# Mutating a minibinder against a DUF7907 protein

The target is a DUF7907 domain-containing protein from Dothideomycetidae, possibly just one domain of it.

Target sequence: MHFSTIVSAFALAGTALAGINTTREYELRTLLKPGQEGKERFNDLWLVASHTGAGLNDGVFYSNRSYAAKGFENATNITQSDGQPFFNQLFDLGGTLPYDLYVQDVNFYAAWEPVRIDGGSGTGGFYMNSSGLQWNSAPSGPAGTDQFGGWLACEWWHGVPQLFAKWNYYDYENPSSCADIDLVPVYI

Starting 67-residue binder: MRLVVIEDGKVTAKLDIDKKNKRVYLYEIDDDGEAHLTMDHPLKPKEILSYIGMFRSEFKDVVEEED

Folding the sequences together gives this model.
């Protein structure tokens, strides 16, 4: 059993898994989008990986930057219209294997999905623009098939704000416990 | 209305939608069975489906608790 497990781990590392890259790490900070009165508590927070199980974390927000997850880009083979690659959003959490930002695709009843930081090499579609970290939900698809509606910070499960991704498909009102935010990289 | 997550025969999380008092509560239930309030927020009736959706998106084994 150990022998088979070891071989499987090496094969995965050799074929699909990204390594940690410390050369241009950043931490992600919330910037509250304009026009949201009473939502100031969601501004100027840092994205943190909050442990939920072995290799599993929720994306949450803390005011103390010392807890911030150290992110890095891992380029994919799929390119944006400007020729730049979409990337995997990965994190260096202090071990030898990266964790990936992962938008769950689990619930057709909800206009938004929880965002996790789980062990792995990424699901692609991430890019940066002037507003910060963005996600294309259909990076290999035709132009106009992306349904990403932005990031939310919501009062939720951990007693601190939690990161959600919003879908453009649905015309649901954001809960009053949430705020629309940008995730701004702050390079270390 | 209460939704719960059941893992290995134990409740591990609960969403409590109190329509009468217009509040929503979210609880984490620890290994000792103790409930820890993680969210207590005013609730607008039109937000009810959104909170249910958020809870079902977060957890897989969600069931409605009987009164």
């Amino acid at each position: 059993m150990h022998f088979s497990t070891i071989v499987s781990a090496f094969a995965l590392a050799g074929t699909a898994l990204a390594g940690i890259n410390t050369t241009r790490e950043y931490e992600l900070r919330t910037l509250l989008k304009p026009g949201q009165e009473g939502k100031e508590r969601f501004n100027d927070l840092w994205l943190v990986a909050s442990h939920t199980g072995a290799g599993l974390n929720d994306g949450v927000f803390y005011s103390n930057r010392s807890y911030a997850a150290k992110g890095f880009e891992n380029a994919t083979n799929i390119t944006q219209s400007d020729g730049q690659p979409f990337f995997n959003q990965l994190f260096d959490l202090g071990g030898t294997l990266p964790y990936d930002l992962y938008v769950q695709d689990v619930n057709f009843y909800a206009a938004w999905e929880p965002v996790r930081i789980d062990g792995g090499s990424g699901t692609g579609g991430f890019y940066m623009n002037s507003s910060g970290l963005q996600w294309n939900s259909a990076p290999s698809g035709p132009a106009g098939t992306d349904q990403f509606g932005g990031w939310l910070a919501c009062e939720w499960w951990h007693g601190v704000p939690q990161l959600f991704a919003k879908w453009n498909y649905y015309d649901y009102e954001n809960p009053s416990s949430c705020a629309d935010i940008d995730l701004v990289p702050v390079y270390i | 209305m209460r939704l719960v997550v059941i893992e290995d025969g134990k409740v591990t999380a609960k969403l409590d939608i109190d329509k009468k008092n217009k509040r929503v509560y979210l609880y984490e239930i620890d290994d000792d069975g103790e409930a820890h309030l993680t969210m207590d927020h005013p609730l607008k009736p039109k937000e009810i489906l959104s909170y249910i959706g958020m809870f079902r998106s977060e957890f897989k084994d969600v069931v409605e608790e009987e009164d």

The binder's first helix and neighbouring strands lay against target residues Trp112, Pro114 and Phe164 and two target loops, one carrying Trp156 and Trp157, the other running from Glu173 to Ser177. All structures and mutation effects here came from computer prediction, with nothing measured.

Each mutant was compared with its parent, the best design up to that point. Residues numbered above 67 always belong to the target; lower numbers are the binder's unless stated otherwise.

## 1. M54E

M54E was predicted to bind much more weakly. Met54, on the binder's helix, had rested against target Trp112, Cys154, Trp156 and Phe164. With glutamate, no reliable complex emerged, probably because burying a charge among these nonpolar side chains is costly.

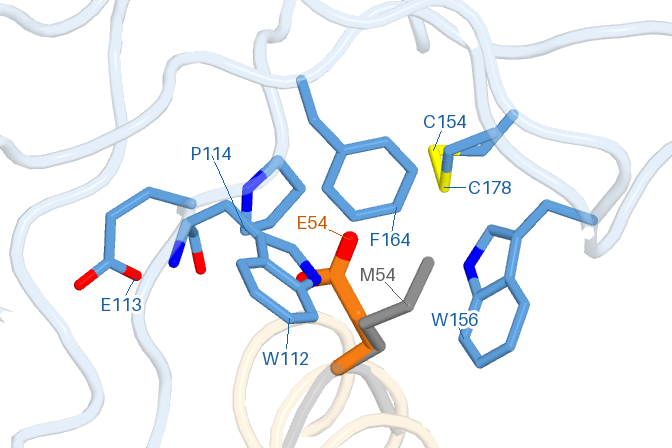
M54E overlaid on the parent's pose near Trp112, Cys154, Trp156 and Phe164, with the old side chain gray, the new one orange and target residues blue. The close-ups each come from a single predicted structure, whose polar contacts are dashed; the text counts only contacts that most of the models share.

## 2. E28K/S57A/E58Q

E28K/S57A/E58Q was predicted to bind better and became the parent. On the helix, Glu58 had sat near the target's own Asp58, a like charge. Neutral Gln58 hydrogen-bonded to that aspartate and kept a bond to Trp156. Ala57 traded serine's hydrogen bond to Glu113 for contact with Val106, while strand residue 28 still lay against Trp157. Relieving the repulsion plausibly helped, but the binder also shifted, and no mutation was tested alone.

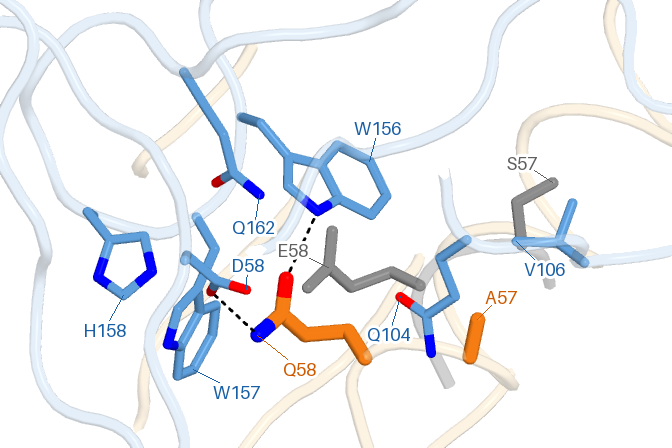
E58Q and S57A with target Asp58, Val106, Trp156 and Trp157.

## 3. R2K/D40E/H41Q

R2K/D40E/H41Q left predicted binding about the same, so the parent stayed. Strand positions 2 and 40 had no lasting target contact. Nearby, Gln41 gave up histidine's hydrogen bond to Glu155 but formed others to Ser176 and Ser177, perhaps an even trade.

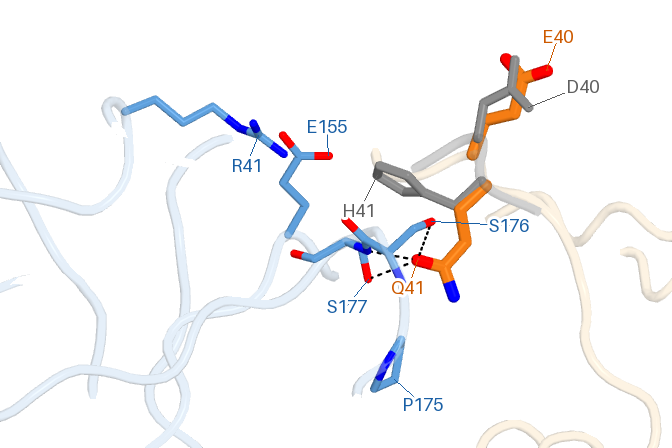
H41Q and D40E with target Glu155, Pro175, Ser176 and Ser177.

## 4. L37I/D40E

For L37I/D40E, the predicted effect was neutral. Both were conservative swaps on a strand, at positions that engaged the target neither before nor after. They were not kept.

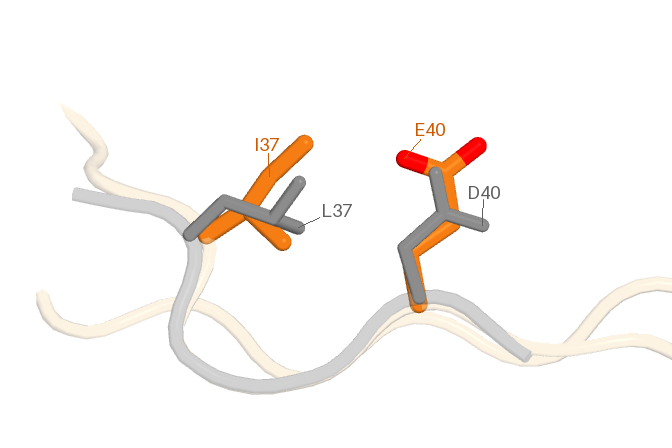
L37I and D40E, with no target residue close enough to draw.

## 5. T38V/F59V

T38V/F59V was predicted to bind far worse, and its placement on the target became uncertain. Strand residue Thr38 had only grazed Trp156 and Trp157, while loop residue Phe59 had leaned on Trp157. The valines removed a hydroxyl and an aromatic ring beside these tryptophans, and either loss could have been responsible.

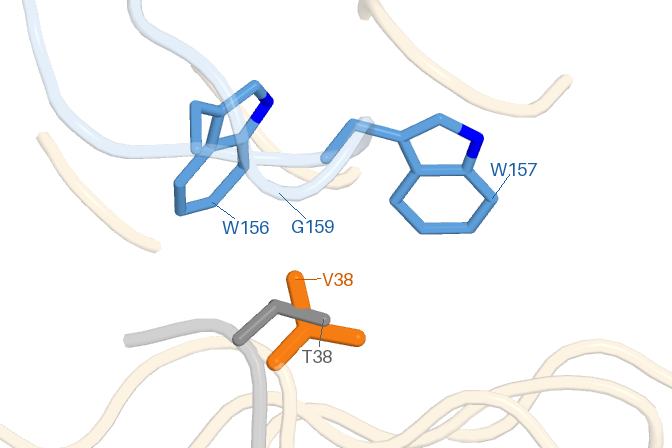
T38V with target Trp156, Trp157 and Gly159.

## 6. E47D/S50F

E47D/S50F was predicted to bind more tightly, and both helix mutations were carried forward. Ser50 had touched Ala110 and Trp112 and hydrogen-bonded to the Ala111 backbone. As the binder repositioned, Phe50 reached Trp112, Cys154, Trp156, Phe164, Pro175 and Cys178, a hydrophobic patch well suited to an aromatic ring. The shorter Asp47 left Trp112 and hydrogen-bonded to Ser176. This mutant alone could not separate their contributions.

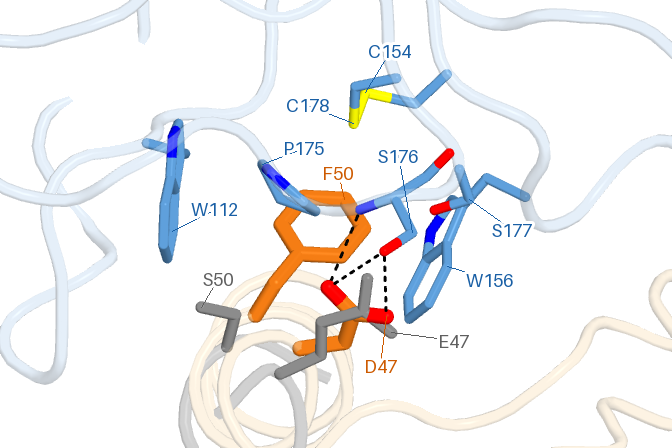
S50F and E47D, with the old binder overlaid on the new pose, near target Trp112, Trp156, Pro175 and Ser176.

## 7. D40E/F50S

The predicted effect of D40E/F50S was negative. The binder moved, and serine returned to Ala111 and Trp112, giving up the rest of phenylalanine's patch. Position 40 still made no stable contact, so losing the ring was the likely cause. Asp47 without Phe50 was apparently not enough.

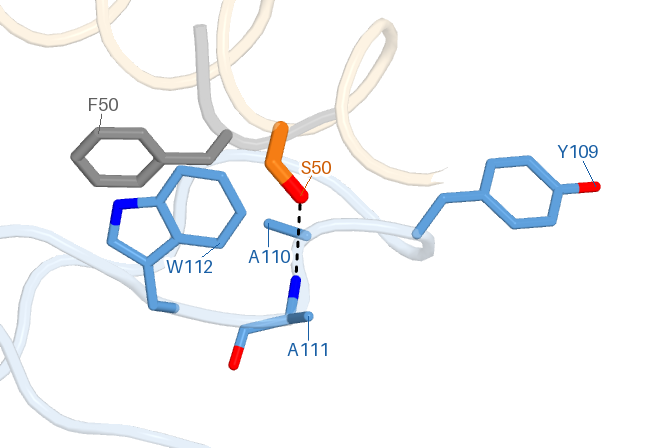
F50S, with the old binder overlaid on the new pose, near target Ala110, Ala111 and Trp112.

## 8. Y51E

Y51E was predicted to bind worse. On the helix, Tyr51 had both rested on and hydrogen-bonded to target Ser177, whereas glutamate only brushed Ser177 and Trp156. Binder His41 and Asp47 also lost packing against the Pro175–Ser177 stretch, suggesting that the tyrosine helped seat its neighbours.

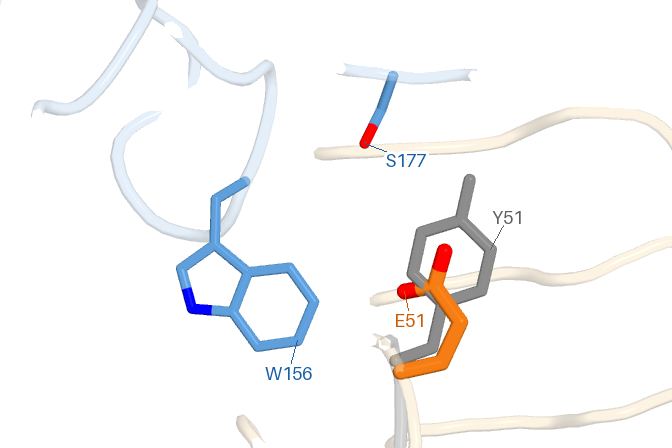
Y51E with target Trp156 and Ser177.

## 9. M54Y

With M54Y, predicted binding was much weaker. Tyrosine kept methionine's contacts with Trp112, Glu113, Pro114, Trp156 and Phe164, reached Asn107, and hydrogen-bonded to the backbone of Trp112 and Glu113. Those added contacts did not explain the result. Possibly a rigid ring with a polar tip fitted less well than a flexible, nonpolar chain.

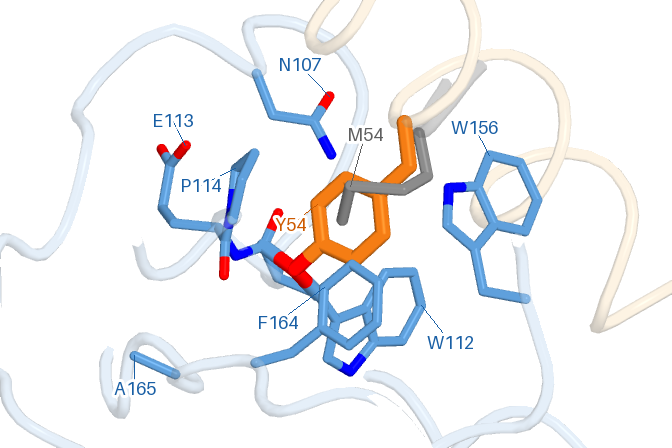
M54Y with target Asn107, Trp112, Glu113, Pro114, Trp156 and Phe164.

## 10. A57T

A57T made no appreciable difference to predicted binding. Threonine retained alanine's contacts with Val106 and Asn107 and added Pro114. This helix position seemed to have room for a slightly larger residue without rewarding it, and alanine stayed.

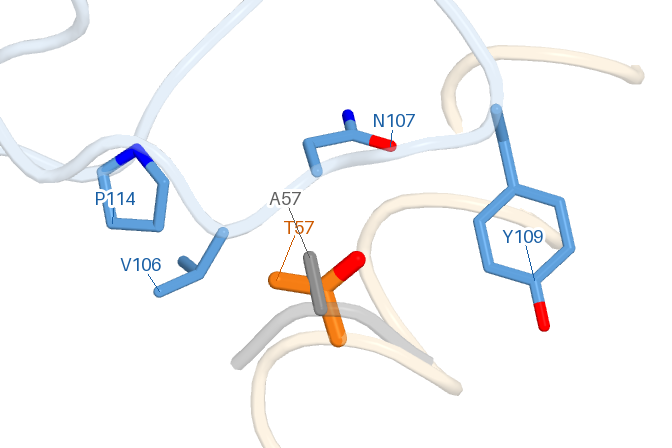
A57T with target Val106, Asn107 and Pro114.

## 11. M39R/D47S/Y51V

M39R/D47S/Y51V had a strongly negative predicted effect, leaving no trustworthy binding position. In the parent, strand residue Met39 had lain against Glu155 and Trp156, Asp47 had hydrogen-bonded to Ser176, and Tyr51 to Ser177. The mutant put a charge beside a tryptophan and shortened both partners of the serine loop. Any or all of these could have mattered.

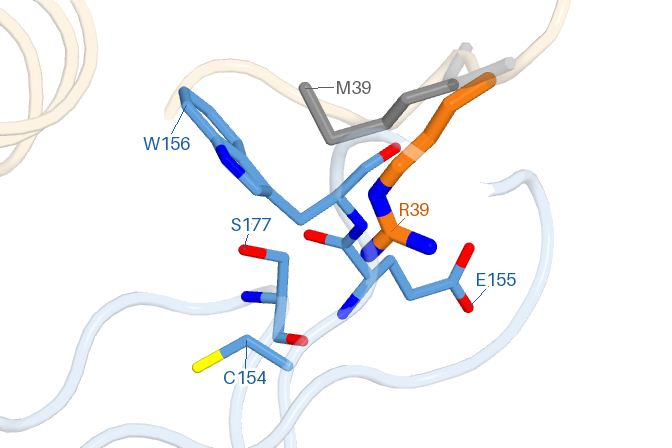
M39R overlaid on the parent's pose near target Cys154, Glu155, Trp156 and Ser177.

## 12. M54H

M54H was predicted to bind far more weakly. Histidine kept most of methionine's neighbours but lost Pro114, and binder Ala57 came away from Asn107. Those changes looked modest for so large a drop. Glutamate, tyrosine and histidine all brought polar groups into this site, which suggested a preference for methionine's greasy, adaptable chain.

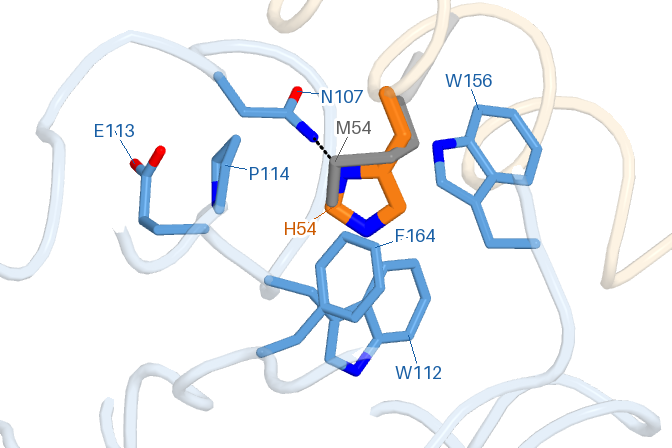
M54H with target Trp112, Pro114, Trp156 and Phe164.

## 13. D40E/F50S/D61N

D40E/F50S/D61N was predicted to bind worse. Neither position 40 nor loop position 61 held onto the target, before or after. Ser50 again settled by Ala111 and Trp112 as the binder shifted, and binder Lys46 lost its salt bridge to Glu173. The resemblance to mutant 7 strengthened the case for Phe50.

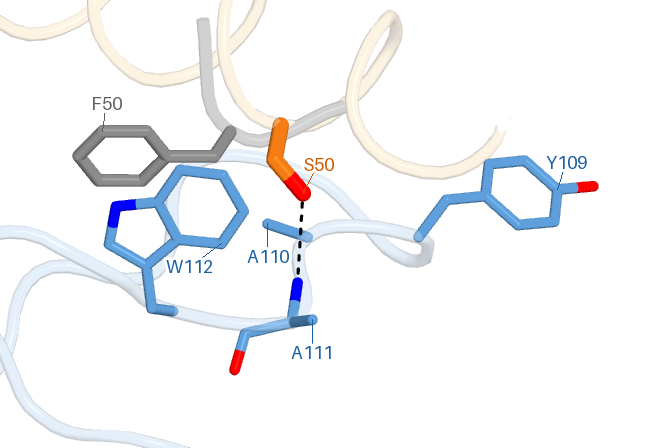
F50S, with the old binder overlaid on the new pose, beside target Tyr109, Ala110, Ala111 and Trp112.

## 14. H41Q

On its own, H41Q was predicted to bind more weakly. Histidine had sat against Ser176 and Ser177, while glutamine merely skimmed Ser177, Glu155 and target Arg41. The compensating hydrogen bonds seen in mutant 3 did not appear. The parent's pose had changed since then, which may explain why the same swap fared differently.

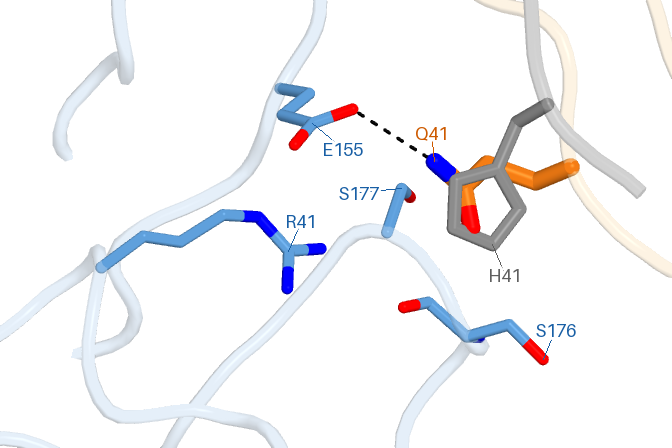
H41Q with target Arg41, Glu155, Ser176 and Ser177.

## 15. R2K/D61N

Predicted binding was essentially unchanged for R2K/D61N, and the parent was retained. Neither the strand nor the loop position had a persistent target contact, so even removing the charge at 61 had little to act on.

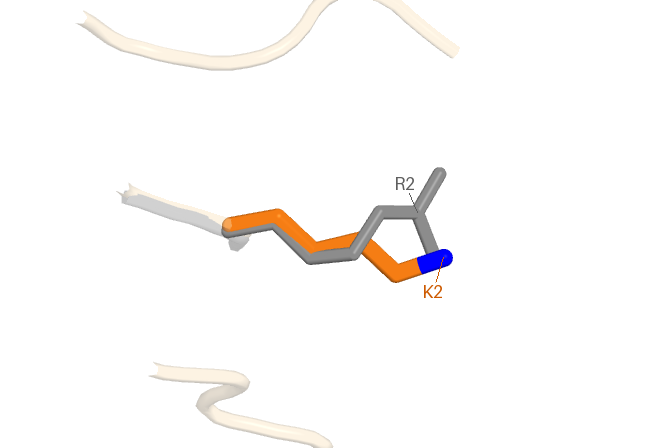
R2K, with no target residue near enough to show.

## 16. A13S/F55Y

A13S/F55Y was predicted to bind about as well as the parent and was not adopted. On its strand, Ser13 touched Trp157 more lightly than alanine had. On the helix, Tyr55 lay against Trp156 just as phenylalanine had. Keeping the ring probably preserved the useful contact.

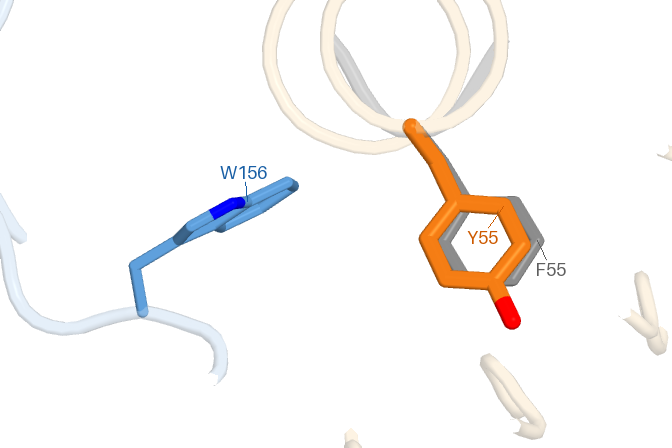
F55Y with target Trp156.

## 17. K44R

K44R was predicted to bind better and was kept. Lys44, in the loop before the helix, had hardly reached Ser176. Arginine formed a salt bridge with Glu173 and hydrogen-bonded to its backbone, while binder His41 gained bonds to Glu155 and Ser176. Lys46 and Asp47 lost some contacts. The charge was unchanged, so arginine's longer reach and multiple hydrogen-bond donors probably made the difference.

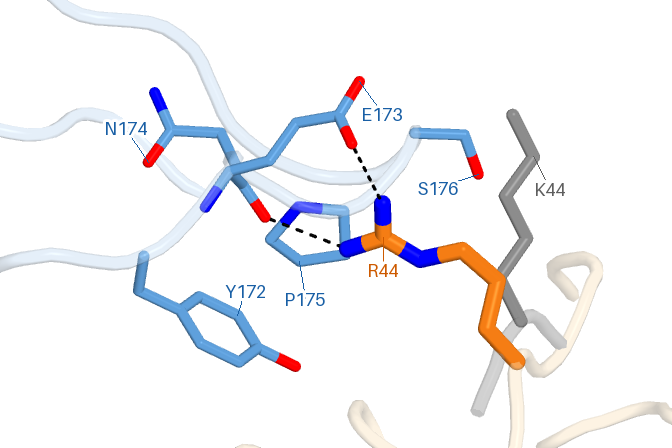
K44R with target Tyr172, Glu173, Asn174, Pro175 and Ser176.

## What this target wants from a binder

The best design was mutant 17, carrying E28K/K44R/E47D/S50F/S57A/E58Q. It was predicted to bind far better than the starting binder, with a confidently modelled interface.

Final sequence: MRLVVIEDGKVTAKLDIDKKNKRVYLYKIDDDGEAHLTMDHPLRPKDILFYIGMFRAQFKDVVEEED

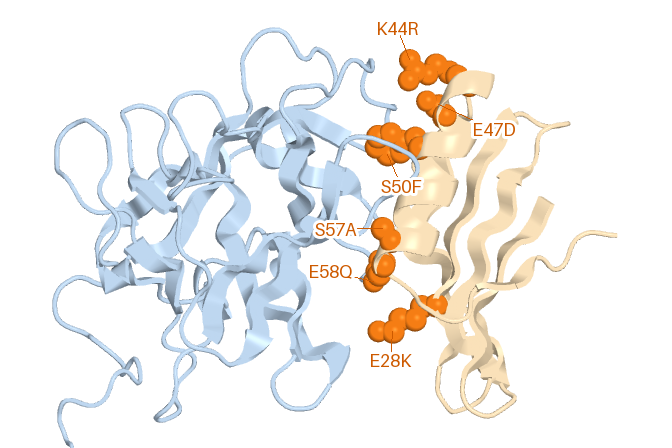
The final complex, with the target pale blue, the binder pale orange and side chains that differ from the start as orange spheres.

The predictions favored a hydrophobic centre on the helix: flexible Met54 against target Trp112, Trp156 and Phe164, and aromatic Phe50, finally against Trp112, Tyr172, Pro175 and Cys178. Binder Leu26, Met39, Phe55 and Phe59 covered the Trp156–Trp157 pair, although none was tested alone.

Around that centre, they favored His41 and Tyr51, rings that could both pack and hydrogen-bond at Ser176 or Ser177, and Arg44 opposite Glu173. Neutral Gln58 near target Asp58 also looked suitable, though it arrived with other mutations.

They argued against polar or charged residues at 54, serine at 50, glutamate at 51 and glutamine at 41 in the later pose, as well as the paired valines at 38 and 59. Conservative swaps away from the interface offered no predicted gain, and extra contacts alone did not guarantee one.